A glycine in a surface loop sits at the middle of this site on the potassium transporter TrkA from Haloferax. With no side chain, it leaves its backbone open, flanked by isoleucines and ringed by mostly acidic residues. The binder was a nanobody, numbered sequentially along its chain, as was the target. All structures and binding effects described here were computed, not measured.

Target: MIHQPLVLGGEHAGRALAERLLEEYESVTFIDENEAVVAHAIERGIDARVAAFDEPQSLRTAWNADADAVIVVGRVDPTNLLLTQASRTTFDVDRITVLVNDPQNTDVFEDLGVEVICVTSLVTDMVVGSSAEPAEDARAGG

Starting nanobody: QVQLQESGGGLVQAGGSLRLSCAASGNLASLSLVGWYRQAPGKEREFVAAILSLDGTYYADSVKGRFTISRDNAKNTVYLQMNSLKPEDTAVYYCASRALRYWGQGTQVTVSS

The predicted pose of the binder on its target:
């Protein structure tokens, strides 16, 4: 059972995810590179911290050692990959979910054995499903 | 479920000090953030200070350098030490947690000139 999710990146979308997760979990930590986003999250009652994602010591300082699940929601796939690898290998977190922004990168993330959500596929399925009409052609002669 | 209750408010002269307490009825250490907020008559509630689960602290610009937030997990209490108080600090002070879902009932601070 997950007790302390950690949300990495995504700016205000990551903040909103952390806020929503606090409806379900007793504590949630949010880490982002953007100081203004982090300040806003703190003012909204979210445990938020600033870190430079390409600096291992900055990540280590901000990391919640008690986190037992990581959700990577940044907009930049190379950064998300780095965060995913660090979560698993440096911080020893078993439950990792990561957004993949470019579908061409999906295989790289899946090879790491983490839960992958492809943003393009998710959005496409929702848009096509909601706007798709049943296969119907009243003019069909036949 | 955690309940929060503020205490320590009162009337104080400008330049004086007060310490507010926010007592938790559950495990305070399980809360990732506890914050202090205040509301003056006729104004919107505003952020004052917060303490995070790793004891990082954050302050509104208007109180930075004058107020100090701290936590004592053994006593299940978060404190707000308010120094160099000004009349504009007059407000009802609330503690809150869990993305502002858990609130105390508030404690009145009045700073006379």
């Amino acid at each position: 059972m997950i007790h302390q999710p950690l949300v990495l990146g995504g700016e205000h979308a990551g903040r909103a995810l952390a806020e929503r997760l606090l409806e379900e979990y007793e504590s949630v930590t949010f880490i982002d590179e953007n100081e203004a986003v982090v300040a806003h999250a703190i003012e909204r009652g979210i445990d938020a911290r600033v870190a430079a994602f390409d600096e291992p010591q900055s990540l280590r300082t901000a990391w919640n050692a008690d986190a037992d699940a990581v959700i990577v929601v940044g907009r930049v796939d190379p950064t998300n990959l780095l965060l995913t690898q660090a979560s698993r290998t440096t911080f020893d977190v078993d439950r990792i979910t990561v957004l993949v922004n470019d579908p061409q990168n999906t295989d790289v993330f899946e090879d790491l054995g983490v839960e992958v959500i492809c943003v393009t596929s998710l959005v496409t399925d929702m848009v096509v499903g909601s706007s798709a009409e049943p296969a119907e052609d009243a003019r069909a002669g036949g | 479920q955690v309940q929060l209750q503020e205490s320590g408010g009162g009337l104080v002269q400008a330049g004086g000090s007060l310490r507010l307490s926010c007592a938790a009825s559950g495990n305070l250490a399980s809360l990732s953030l506890v914050g202090w907020y205040r509301q003056a008559p006729g104004k919107e509630r505003e952020f004052v200070a917060a303490i995070l689960s790793l004891d990082g602290t954050y302050y509104a610009d208007s109180v930075k350098g004058r107020f100090t937030i701290s936590r004592d997990n053994a006593k299940n209490t978060v404190y707000l030490q308010m120094n160099s108080l000004k009349p504009e600090d007059t407000a009802v002070y609330y503690c809150a947690s869990r993305a502002l879902r858990y609130w105390g009932q508030g404690t009145q601070v009045t700073v006379s000139s």

At the start, the binder's A99 hydrogen-bonded backbone to backbone with that glycine, the target's G45. Each variant was compared with the parent sequence, the best design up to that point. Swapped residues always belong to the binder.

The first variant was L52->R in CDR2, where leucine rested against the target's D47. Predicted affinity increased, and this became the parent sequence. The arginine lay along the target's R49, while the binder's S53 and L54 let go of that residue and its Y102 gained a hydrogen bond to the target's E26. A positive charge may suit the acidic D47 nearby, but with like charges adjacent, the contacts did not clearly explain the gain.

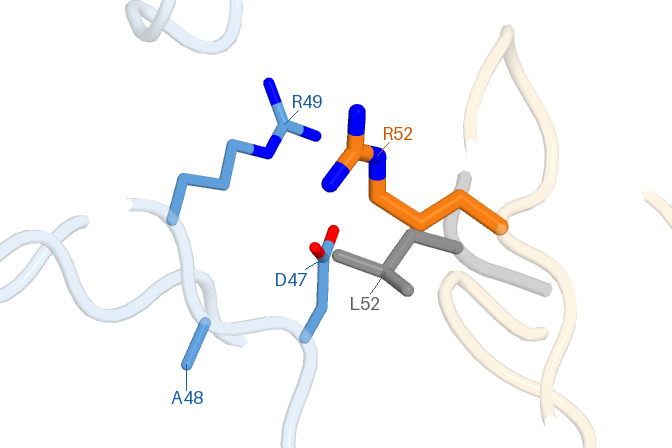
L52->R beside D47, A48 and R49, with the old side chain gray, the new one orange and target residues blue. The close-ups each come from a single predicted structure, whose polar contacts are dashed; only those that persist from model to model count as bonds in the text.

R98->F and R101->H came together in CDR3. R98 had hydrogen-bonded to the backbone of the target's L22 and E23 and formed a salt bridge with E26; R101 had bonded to the backbone of E19 and paired with E23. Predicted affinity decreased sharply, and no reliable complex emerged. Removing both positive charges from an acidic surface was a plausible cause.

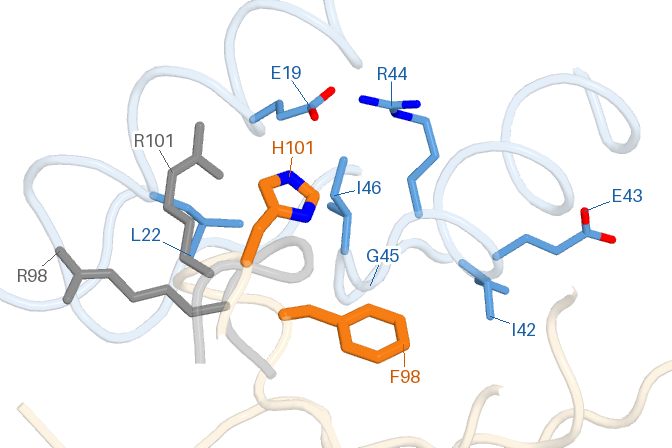
R98->F and R101->H on the parent's pose, near E19, L22 and G45.

The next variant combined L33->R, A99->P and R101->K. In CDR1, L33 covered the target's I42, G45, I46 and D47, while A99 touched L22 and bonded to G45, and R101 held E23. The result was a large decrease in predicted affinity, with no dependable pose. Proline cannot donate a backbone hydrogen bond, and arginine puts charge on a greasy patch, but no swap could be blamed individually.

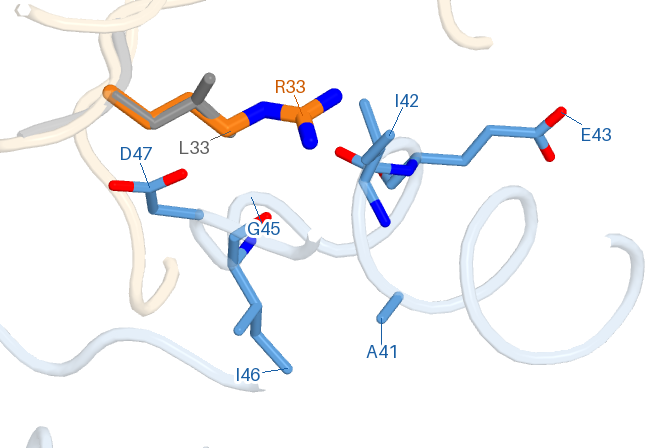
L33->R on the parent's pose, near I42, G45, I46 and D47.

R101->Y was tested alone, replacing the arginine that contacted the target's E19 and E23. Predicted affinity decreased steeply, and the binder could not be placed with confidence. Tyrosine can hydrogen-bond, but presumably could not replace a flexible, charged side chain among glutamates.

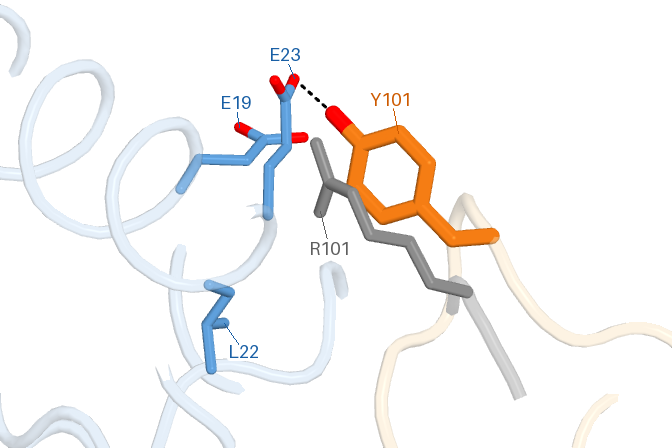
R101->Y beside E19, L22 and E23.

R52->N, R98->I and R101->G replaced the arginines facing the target's R49, E26 and E23, respectively. Again predicted affinity decreased greatly, leaving no trustworthy pose. The lost positive charge probably mattered, though each swap's share was unknown.

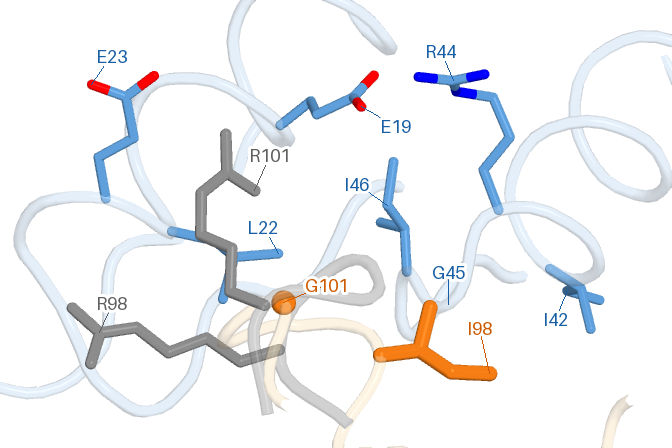
R98->I and R101->G on the parent's pose, near E19, L22 and E23.

R101->F put a plain aromatic ring in place of the salt bridge to the target's E23. A large decrease in predicted affinity followed, without a credible complex. Like tyrosine, phenylalanine offered bulk but no charge, suggesting that filling the space was not enough.

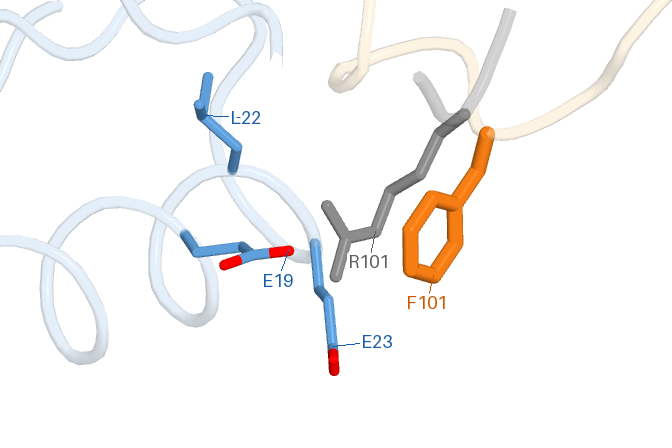
R101->F on the parent's pose, beside E19, L22 and E23.

L33->V shortened the side chain lying across the target's I42, G45, I46 and D47. Predicted affinity decreased. Valine kept the loop contacts but missed I42, the binder's A99 shifted from L22 to E19, and its Y102 lost the bond to E26. Leucine's extra reach seemed useful for covering the hydrophobic patch.

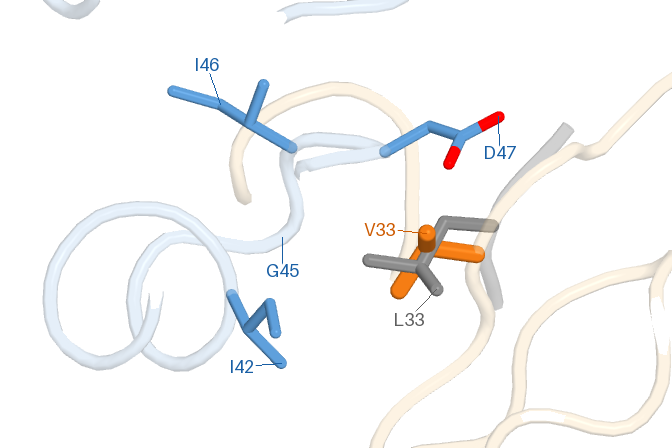
L33->V against I42, G45, I46 and D47.

S30->T, G56->I and R98->H spanned all three CDRs. S30 had grazed the target's E26 and S27, G56 had no lasting contact, and R98 engaged L22, E23 and E26. Together they increased predicted affinity and were carried forward. T30 hydrogen-bonded to E26, H98 leaned against it, and I56 stayed clear of the target; the binder's S32 lost touch with D47, and Y102 with E26. The new arrangement around E26 may have helped, though no swap was isolated. Arginine was evidently not essential at 98.

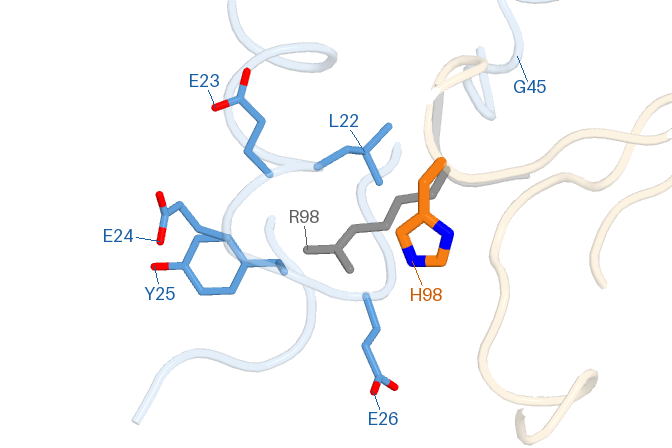
R98->H near L22, E23, Y25 and E26.

A29->S changed a CDR1 residue with no stable target contact. Predicted affinity was essentially unchanged, so the parent sequence stayed. Serine also found no partner, and a hydrogen bond appearing between the binder's H98 and the target's E26 brought no evident benefit.

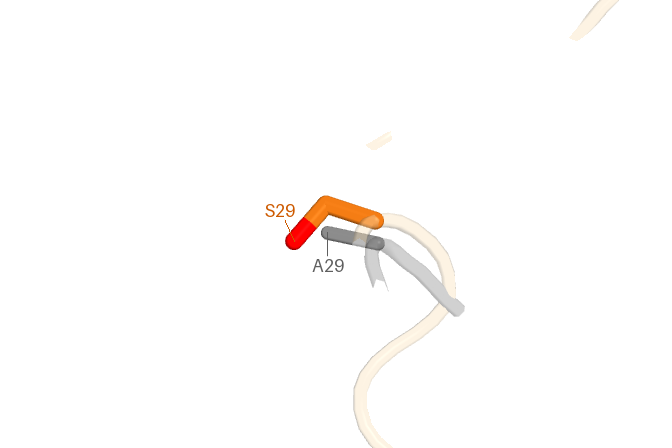
A29->S, with no target residue close enough to draw.

N27->M and L28->I altered neighboring CDR1 positions, neither in steady contact with the target. Predicted affinity held level, and the pair was not kept. The new side chains also remained off the interface, which likely explained the indifference.

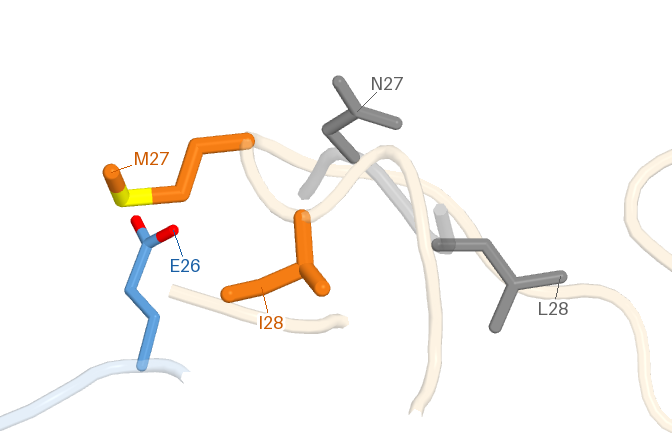
N27->M and L28->I, with the target's E26 nearby.

In Y58->W with A99->S, the old tyrosine had rested on the target's I42, and the alanine had touched E19 while bonding to G45. This variant decreased predicted affinity severely and gave no convincing pose. A larger ring might have crowded I42, or a hydroxyl might have disturbed the close fit near G45.

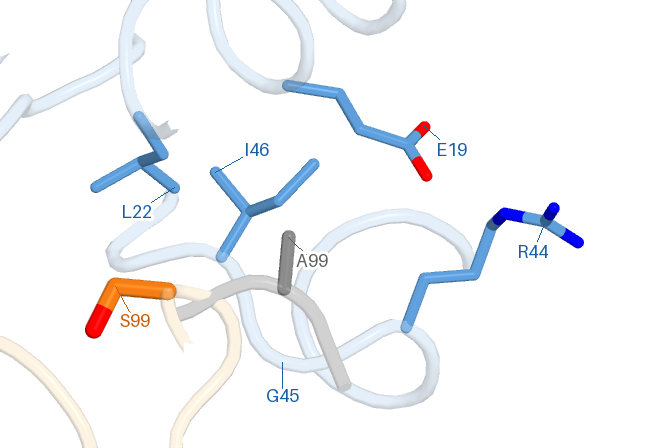
A99->S on the parent's pose, near E19, L22 and G45.

T30->K and L100->D replaced a hydrogen bond to the target's E26 and a nonpolar contact with its R44. Predicted affinity decreased markedly, and the complex became uncertain. Both charges looked complementary on paper, but aspartate gave up leucine's packing and approached an acidic neighborhood. That was one possible cause; lysine could also have contributed.

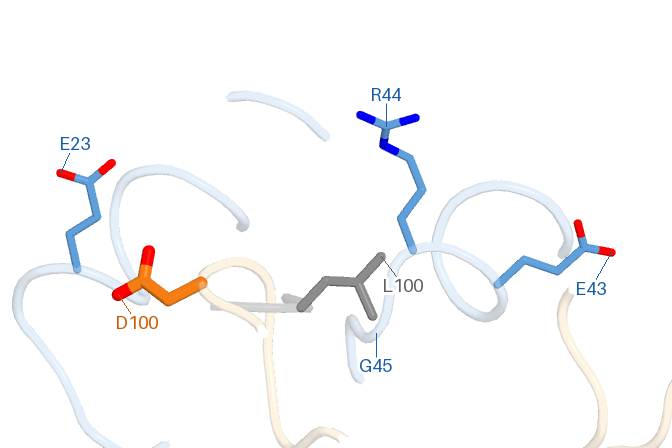
L100->D on the parent's pose, near E23, E43, R44 and G45.

S32->G was paired with R52->S. S32 touched the target's S27, and in this parent R52 lay against R49 and formed a salt bridge with D47. There was a decrease in predicted affinity. Both new residues only brushed D47, although the binder's L33 regained I42 and its S53 and L54 returned to R49. Those contacts apparently did not make up for the salt bridge.

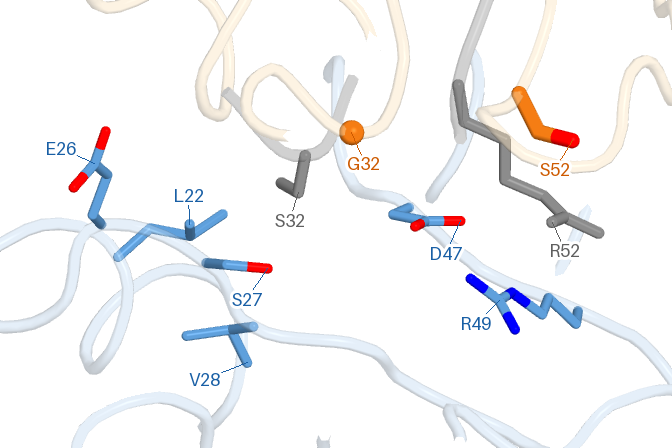
R52->S and S32->G near S27, D47 and R49.

S32->G, again removing the contact with the target's S27, was then combined with L54->G, at a position without a steady partner. This time predicted affinity increased, and both swaps entered the parent sequence. G32 skimmed D47, G54 stayed off the target, and the binder's L33 reached I42 again. The glycines may have let the loops settle more closely. The contrast also pointed to R52->S as the earlier liability, without proving it.

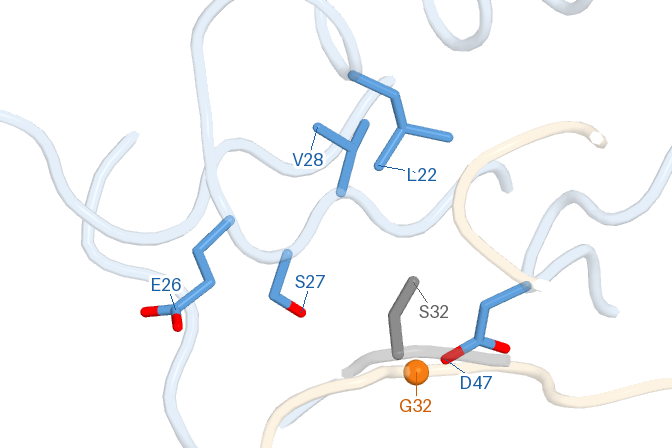
S32->G near S27, V28 and D47.

G32->N restored a side chain where glycine had scarcely met the target's D47. Predicted affinity barely moved, and glycine was retained. Asparagine touched D47 and hydrogen-bonded to S27 and the backbone of V28. Such bonds may merely repay the cost of displacing water.

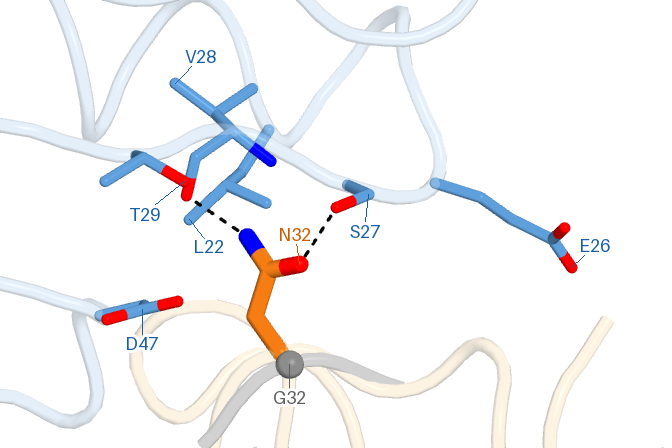
G32->N beside S27, V28 and D47.

R101->S shortened an arginine that now bonded to the backbone of the target's L22 and lay against E23. The decrease in predicted affinity was large. The binder adopted a different pose, with serine only faintly contacting the target's R49, T61 and A62. Since small and aromatic replacements alike fared badly, arginine's combination of reach, charge and hydrogen bonding probably anchored the pose.

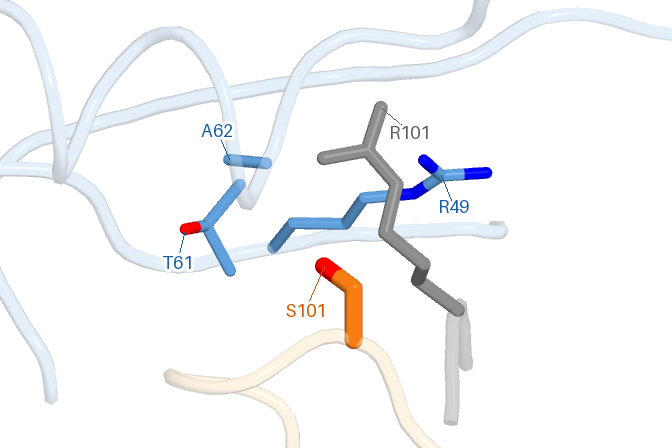
R101->S near R49, T61 and A62, with the parent laid onto the variant's pose.

A99->Y enlarged the residue that touched the target's E19 and paired with the G45 backbone. Predicted affinity decreased substantially. Tyrosine hydrogen-bonded to E19 and contacted L22, R44 and I46, and the binder's L100 reached G45. However, the backbone bond to G45 vanished and the binder's R101 left E23. The ring likely wedged CDR3 out of position.

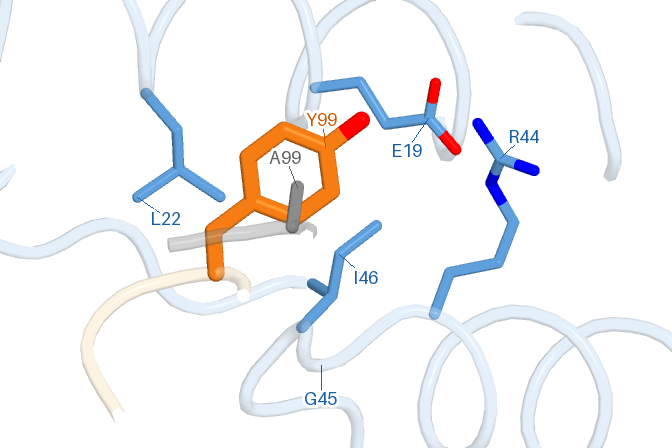
A99->Y among E19, L22, R44, G45 and I46.

L33->F and Y58->F changed the leucine over the target's I42 to D47 stretch and the tyrosine beside I42. Predicted affinity decreased heavily, with no well-defined complex. Phenylalanine may have been too bulky at 33, although the missing hydroxyl at 58 could not be excluded.

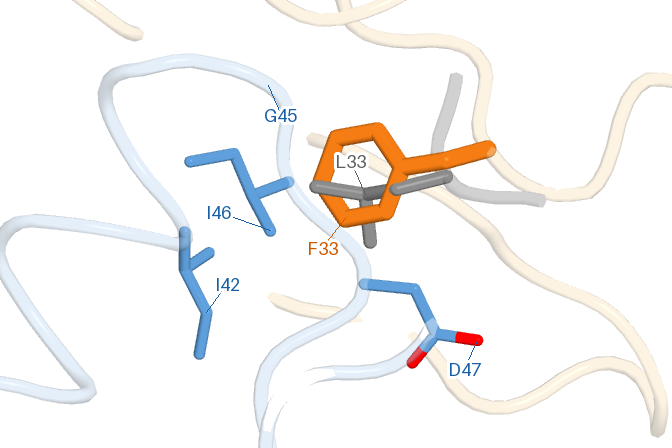
L33->F beside I42, G45, I46 and D47.

The best design overall was the variant that introduced S32->G and L54->G, carrying L52->R, S30->T, G56->I and R98->H from earlier parents. Its predicted affinity was far above that of the starting nanobody, and its interface was modelled with confidence.

Final nanobody: QVQLQESGGGLVQAGGSLRLSCAASGNLATLGLVGWYRQAPGKEREFVAAIRSGDITYYADSVKGRFTISRDNAKNTVYLQMNSLKPEDTAVYYCASHALRYWGQGTQVTVSS

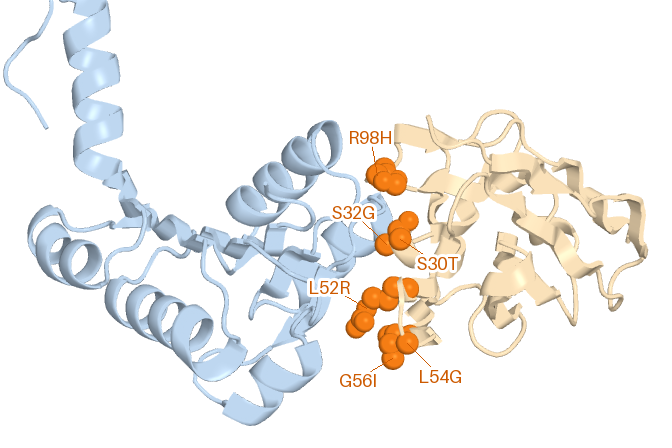
The final complex, with the target pale blue, the binder pale orange and side chains that differ from the start as orange spheres.

On this target, the predictions favored a close fit around G45: a small alanine at binder position 99 to preserve the backbone bond, and leucine at 33 to span I42 through D47. They favored arginine at 101 against the target's L22 and E23, and arginine at 52 beside D47, despite the adjacent R49. Histidine at 98 was compatible with E26. The binder's Y58 on I42, L100 on R44, and framework Y37 and F47 at E43 completed the interface, though none was tested alone. Positions 27 to 29 tolerated the changes tried, and extra hydrogen bonds at 32 added no clear predicted affinity. The changes to avoid were replacing R101, adding bulk at 99 and shortening L33, and probably also placing a ring or charge at 33 or an acid at 100.